Engineer: The target is a bacterial DUF2314 domain-containing protein.

Target sequence: MKRVLLLVVGIAMFMGTGCSRSADKEADNFKQVQTEDQAMSAAITKAKESSADFVRAFHEQQPGTKDFYVKKPYPTPSKNNEHMWIEVAAERNGVISGVIANIAEETSEVKLGDAVTVKVDEISDWRYLNGNKLVGGYTIRYFVDKMSPQEKAEFLKKAGFKI

Starting minibinder: MSREKIEEKLEEFRRAIGRIMEAKDPDEAIRKLIAKMLSVVAEHFSDEELKEFIEAMKEAKNPEEALKTALEFLEKKFLELEA

Folding the sequences together gives this model.
């Protein structure tokens, strides 16, 4: 069914399945979940620490660069954030203007196709293409690393870029 | 921005709108065209006009309505420059 949980459509995100839940103790499962949360947090930190590189690349737009996107968290009723990809149209004084590029599943703050502004210091990821090669996309790389080889091949073929 | 450049941009947008259904992914084509219109507003108009544009587009129920609203906004602003 279309609405079941698809979730992060933003160009690239299929939620992988692949979690081993057969560990026999809650403590082991809790440690595994914490480790995965730490890896995602590290990816977000890399994205935030390098956001100036994105802004520079967007303004330079050297030949062959394209498809500039940022990711921003939006609040949801469940108190978790939903991260939305935004196609970047402009950046002025630390404020990005862009268009929401994936379907919202929980947040009511935005919907696919909305024009929005987002502060550069609020983003949780960024990416662009240089030719067909992905630049940035640290949370994308996190998810791809969790995929099986077949899932990864399908994902990259649909996305149309190389990592 | 000169009137000639503005008229050129409007004609480009009208042609792109006319060809949206020929795109491999028309919904994506609509969003990319909205982003190009937003880029023009951000580059050539005031911060207040950019805010007006974004607010007008938020009232649209879907990307197709947002695209229509964006074009109408730009056409109105360009007509005001010619008056």
């Amino acid at each position: 069914m279309k609405r079941v949980l698809l979730l992060v459509v933003g160009i690239a995100m299929f939620m992988g399945t692949g979690c081993s839940r057969s560990a026999d103790k809650e403590a082991d499962n809790f440690k595994q979940v914490q480790t995965e949360d730490q890896a995602m947090s590290a990816a977000i930190t890399k994205a935030k620490e390098s956001s100036a590189d994105f802004v520079r690349a967007f303004h330079e737009q050297q030949p062959g660069t394209k498809d500039f996107y940022v990711k921003k968290p939006y609040p949801t009723p469940s108190k978790n954030n939903e991260h939305m990809w935004i196609e970047v149209a402009a950046e002025r004084n630390g404020v990005i203007s862009g268009v929401i590029a994936n379907i919202a599943e929980e947040t009511s703050e935005v919907k696919l196709g909305d024009a929005v502004t987002v502060k550069v210091d609020e983003i949780s990821d960024w990416r662009y293409l240089n030719g067909n090669k992905l630049v940035g996309g640290y949370t994308i790389r996190y998810f791809v690393d969790k995929m099986s080889p077949q899932e990864k091949a399908e994902f990259l073929k649909k996305a149309g870029f190389k990592i | 921005m000169s009137r000639e450049k503005i008229e050129e941009k409007l004609e480009e947008f009208r042609r792109a709108i006319g060809r949206i259904m020929e795109a491999k992914d028309p919904d994506e084509a609509i969003r990319k065209l909205i982003a190009k219109m937003l880029s023009v507003v951000a580059e050539h108009f005031s911060d207040e006009e950019l805010k007006e544009f974004i607010e007008a587009m938020k009232e649209a129920k879907n990307p197709e309505e947002a695209l229509k609203t964006a074009l109408e906004f730009l056409e109105k602003k360009f007509l005001e420059l010619e008056a």

Analyst: All structures and binding effects discussed here are predicted, not measured.

Engineer: What does F45D do? The binder's loop residue Phe45 only grazes target Arg92.

Analyst: It is predicted to be tolerated, with no real gain, so the starting sequence remains the working design. Asp45 makes a backbone hydrogen bond to Arg92, which apparently adds little.

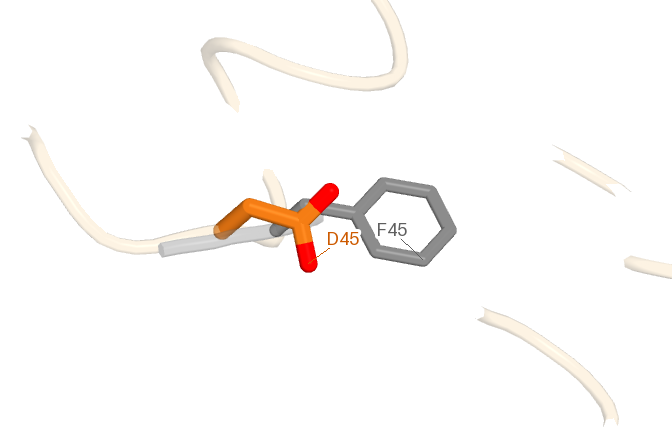
F45D, with the old side chain gray and the new one orange; target residues, blue when drawn, are too distant to appear. Dashes in these pictures mark polar contacts in a single prediction; the description keeps to bonds found in a majority of the models.

Engineer: And E55K? Glu55, on binder helix 3, has no lasting target contact.

Analyst: The mutant ranks about level and is not kept. Lys55 finds no steady partner either, although binder Lys58 gains a hydrogen bond to the backbone of target Glu109.

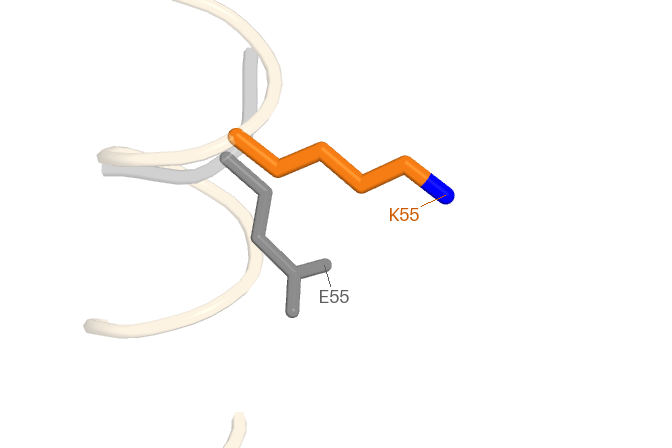
E55K, with no target residue near enough to show.

Engineer: Pro63, on binder helix 4, also lacks a steady contact. What about P63A?

Analyst: The predicted effect is neutral, and proline stays. Ala63 likewise forms no persistent contact, suggesting the ring is dispensable in this design.

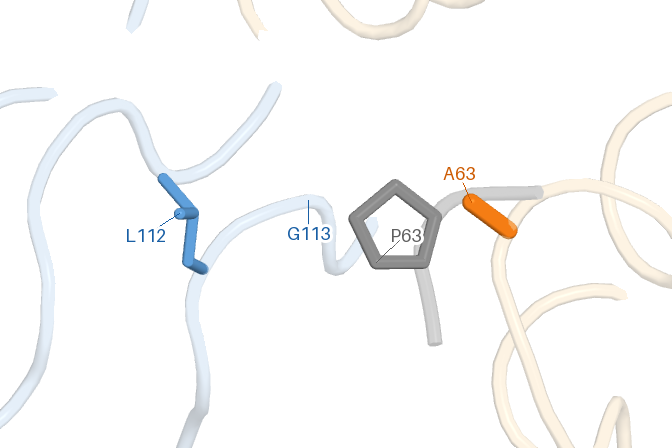
P63A beside target Leu112 and Gly113.

Engineer: Ala42, on binder helix 2, makes a backbone hydrogen bond to target Arg92. How does A42L fare?

Analyst: It is predicted to be very damaging and is dropped. The model cannot place this binder reliably, so its contacts are unknown. Leucine may crowd a spot where the helix runs close to the target.

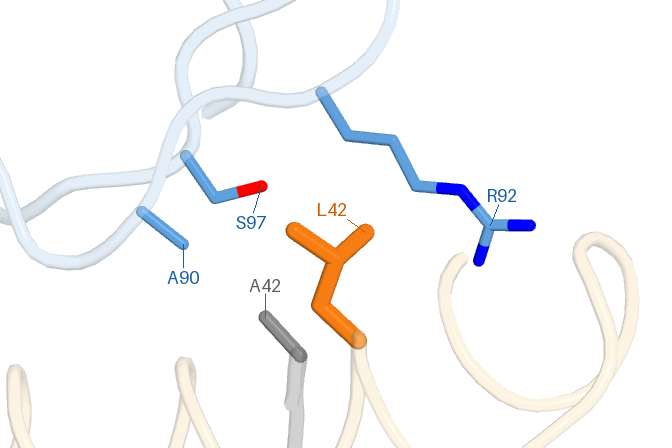
A42L with target Ala90, Arg92 and Ser97.

Engineer: Back at binder Phe45, which brushes target Arg92, what does F45N do?

Analyst: Predicted binding hardly changes, so phenylalanine remains. Asn45 makes a backbone hydrogen bond to Arg92, as aspartate does. With aromatic, acidic and neutral polar residues ranking alike, this side chain seems to matter little.

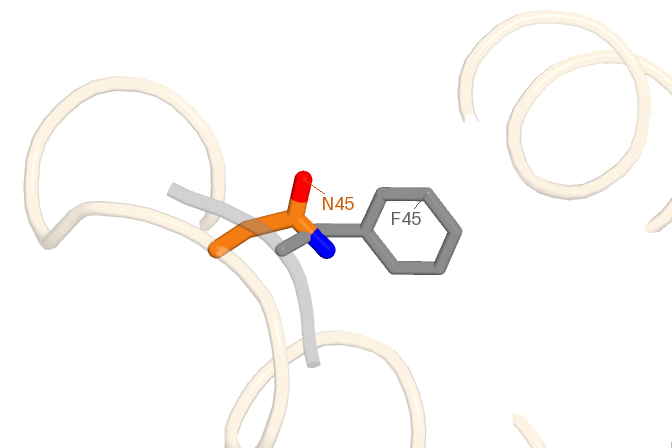
F45N, with no target residue within drawing range.

Engineer: What about K61Q? Lys61, in a binder loop, lightly touches target Lys111.

Analyst: The mutant is about as likely to bind, by the model, and is not adopted. Gln61 keeps the same faint contact, so any repulsion between the lysines is probably minor.

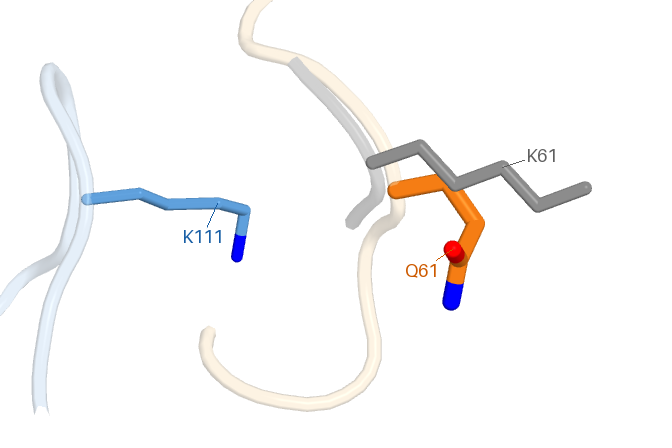
K61Q near target Lys111.

Engineer: And A42F, replacing the binder alanine whose backbone bonds to target Arg92?

Analyst: It ranks lower, so alanine stays. Phe42 keeps that bond and lies against target Ala90, Glu91, Arg92 and Ser97. These added contacts don't explain the decline, though accommodating the ring may cost more than they return.

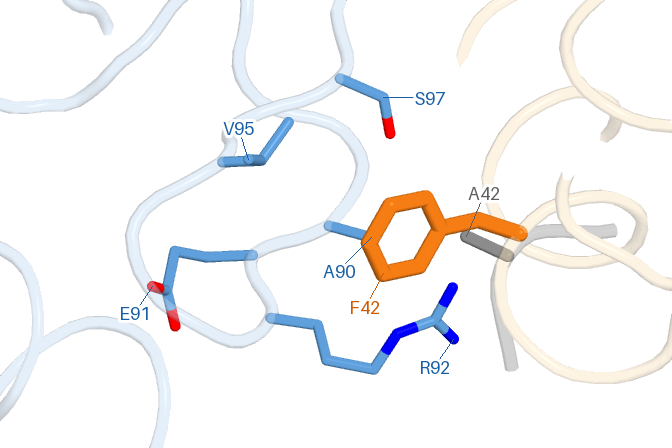
A42F among target Ala90, Glu91, Arg92, Val95 and Ser97.

Engineer: Ile54, on binder helix 3, rests against target Ala115. What happens with I54F?

Analyst: The mutant is predicted to bind better and becomes the working design. Phe54 covers target Ser97, Ala115, Val116 and Thr117. Binder Leu38 trades target Ser97 for Ala115, while binder Ser39 loses its packing and hydrogen bond with target Ala89. The broad ring probably covers these strands well enough to outweigh the losses.

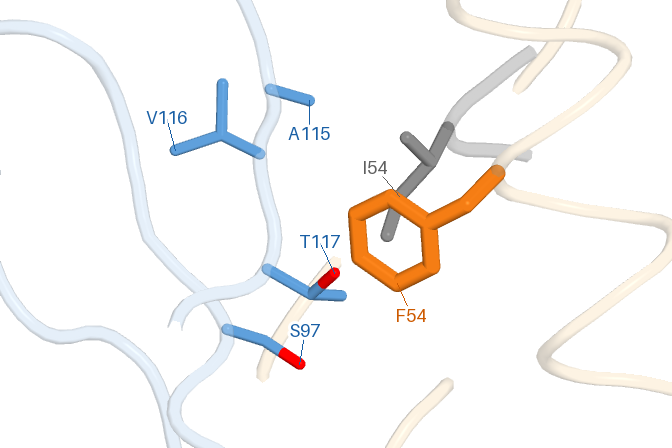
I54F with target Ser97, Ala115, Val116 and Thr117.

Engineer: Leu50, on the same helix, just reaches target Arg92. How about L50I?

Analyst: The predicted effect is strongly negative, and leucine is retained. Ile50 still skims Arg92, while binder Leu38 and Ser39 revert to their starting contacts. That hardly explains so large a drop. Isoleucine branches next to the backbone, which might disturb the binder's own helix packing.

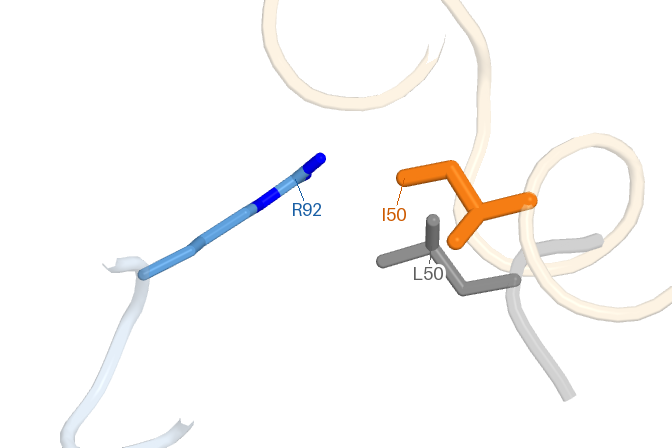
L50I near target Arg92.

Engineer: Arg31, on binder helix 2, lies against target Leu112 and Gly113. What does R31K do?

Analyst: It ranks far lower than the working design and is discarded. Lys31 contacts target Val99 instead of those two residues. Since the charge is unchanged, arginine's reach or flat end is probably what counts.

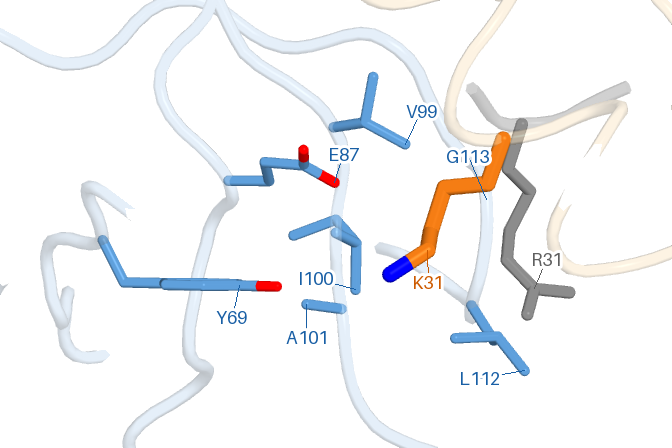
R31K with target Tyr69, Glu87, Val99, Ile100, Ala101, Leu112 and Gly113.

Engineer: And R31Y, replacing that same arginine against target Leu112 and Gly113?

Analyst: This substitution is predicted to be advantageous and joins I54F in the working design. Tyr31 hydrogen-bonds to target Tyr69 and nestles against it, Glu87, Ala101 and Leu112.

The binder also shifts. Its Asp27 meets target Leu112, and its Lys32 gains a salt bridge to target Asp67 and a hydrogen bond to Tyr69. Its Leu38 leaves target Ala115, and its Phe45 loses a backbone hydrogen bond to target Arg92. A flat ring with a polar tip seems to suit this partly polar patch, though the new pose may contribute too.

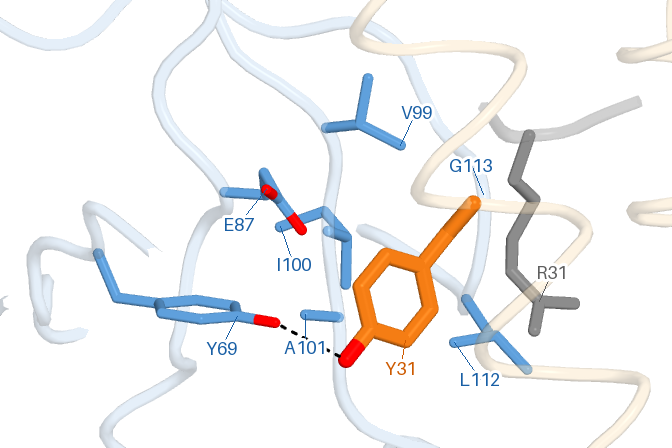
R31Y with target Tyr69, Glu87, Val99, Ile100, Ala101, Leu112 and Gly113.

Engineer: One turn along, binder Ala35 sits against target Glu87 and Val99. What about A35V?

Analyst: By the model, the mutant is much less likely to bind, so Ala35 stays. Val35 adds a contact with target Ala89, but the binder moves. Its Tyr31 abandons target Tyr69, bonding to Glu87 and touching Val99, and its Asp27 leaves target Leu112. Binder Phe45 regains its backbone bond. The extra bulk probably levers helix 2 out of position.

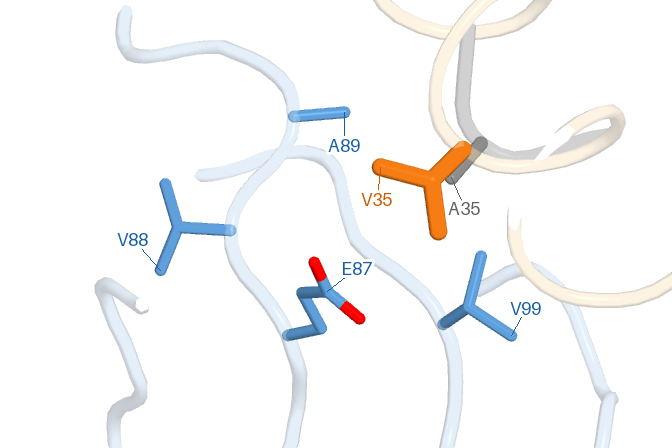
A35V, with the old binder overlaid on the new pose, beside target Glu87, Val88, Ala89 and Val99.

Engineer: Leu38, also on binder helix 2, contacts target Ala89, Ser97 and Gly98. How does L38V do?

Analyst: It is predicted to bind much worse and is set aside. Val38 reaches only Ala89. Two other contacts of the working design also go: binder Ala60's backbone hydrogen bond to target Lys111, and binder Pro63's packing against target Leu112. Valine is probably too short to span these small strand residues.

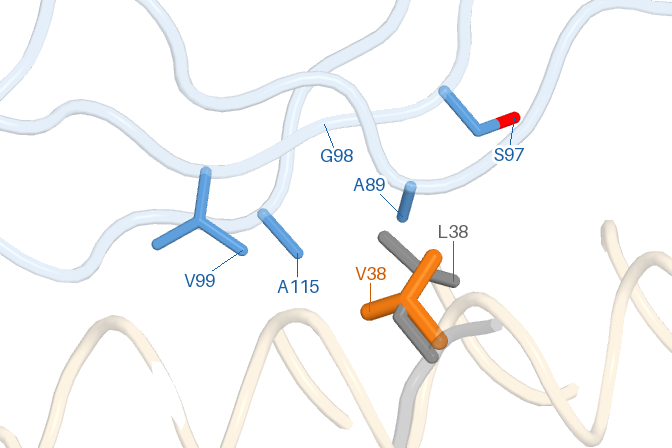
L38V with target Ala89, Ser97, Gly98, Val99 and Ala115.

Engineer: Gly18, on binder helix 1, has no consistent target contact. What does G18P do?

Analyst: The predicted effect is negative, so glycine remains. Pro18 has no steady partner either, and binder Pro63 loses target Leu112. Proline lacks the backbone hydrogen that helical bonding needs, so it may distort the fold and affect the interface indirectly.

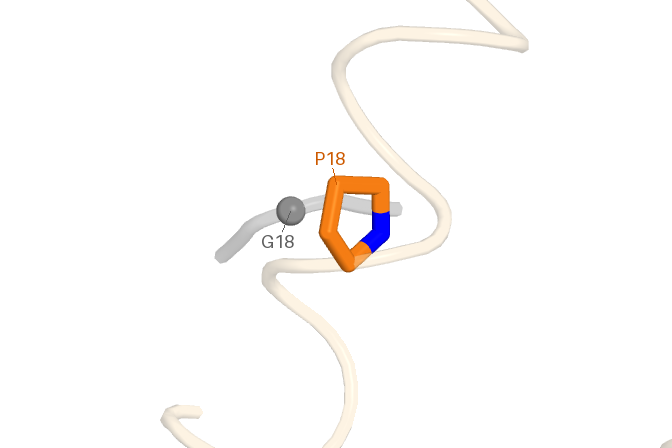
G18P, with no target residue close enough to appear.

Engineer: Asp47, on binder helix 3, forms a salt bridge with target Arg92. And D47L?

Analyst: The mutant ranks higher, and the substitution enters the working design. The salt bridge is gone and Leu47 only grazes Arg92, so the contacts don't account for the gain. Leucine's stronger preference for helices may help, and an exposed salt bridge is often worth little.

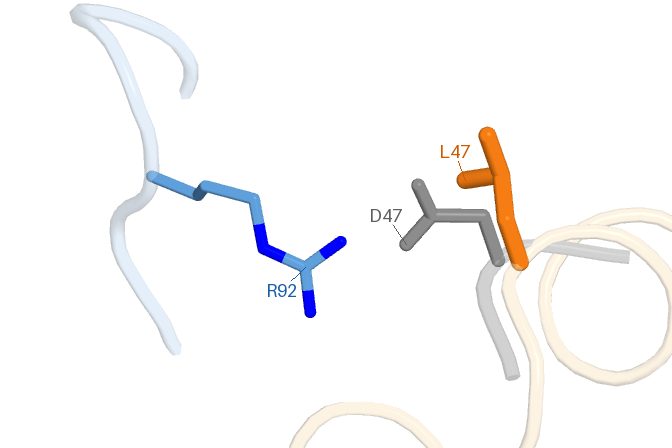
D47L beside target Arg92.

Engineer: Binder Ala42 still makes its backbone hydrogen bond to target Arg92. What about A42V?

Analyst: It is predicted to be damaging and is not kept. Val42 touches target Ala90 but loses the bond, and binder Ile34 parts from target Gly113. Leucine, phenylalanine and valine all rank below alanine, which suggests limited room, although the penalty doesn't simply follow size.

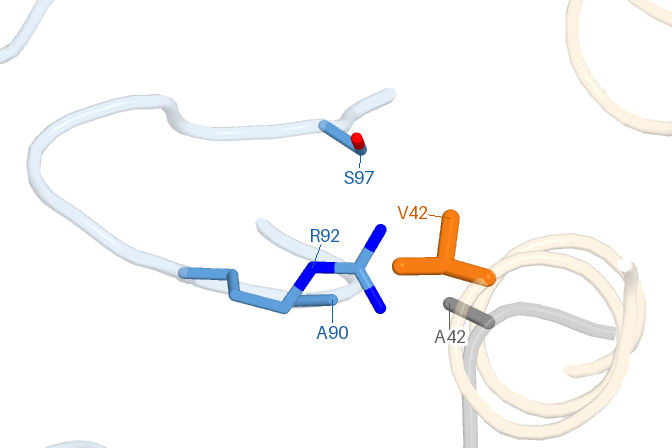
A42V with target Ala90, Arg92 and Ser97.

Engineer: Which design is best overall?

Analyst: The one carrying R31Y, D47L and I54F. It ranks far higher than the start, and its interface is predicted with confidence.

Final sequence: MSREKIEEKLEEFRRAIGRIMEAKDPDEAIYKLIAKMLSVVAEHFSLEELKEFFEAMKEAKNPEEALKTALEFLEKKFLELEA

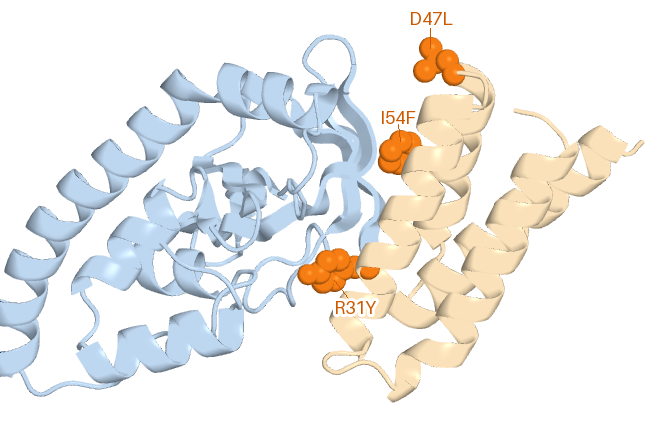
The final complex, with the target pale blue, the binder pale orange and the side chains from R31Y, D47L and I54F as orange spheres.

Engineer: What does this target want from a binder?

Analyst: The predictions favor helix 2 lying closely along the target's strands. They prefer tyrosine at binder position 31, bonded to target Tyr69, and leucine's reach at 38, across target Ala89, Ser97 and Gly98. Small alanines suit binder positions 35 and 42. On helix 3, they favor an aromatic ring at 54, over target Ala115 to Thr117, and leucine rather than aspartate at 47.

Other modelled contacts support these, though no substitution tests them. Binder Lys32 pairs with target Asp67 and Glu87, binder Ser39 bonds to the backbone of target Ala89, and binder Ile34 and Met57 cover target Val99 and Ala115, respectively.

In the binder, the predictions argue against extra bulk at 35 or 42, lysine at 31, valine at 38, isoleucine at 50 and proline at 18. The substitutions tried at 45, 55, 61 and 63 make little predicted difference in the starting design.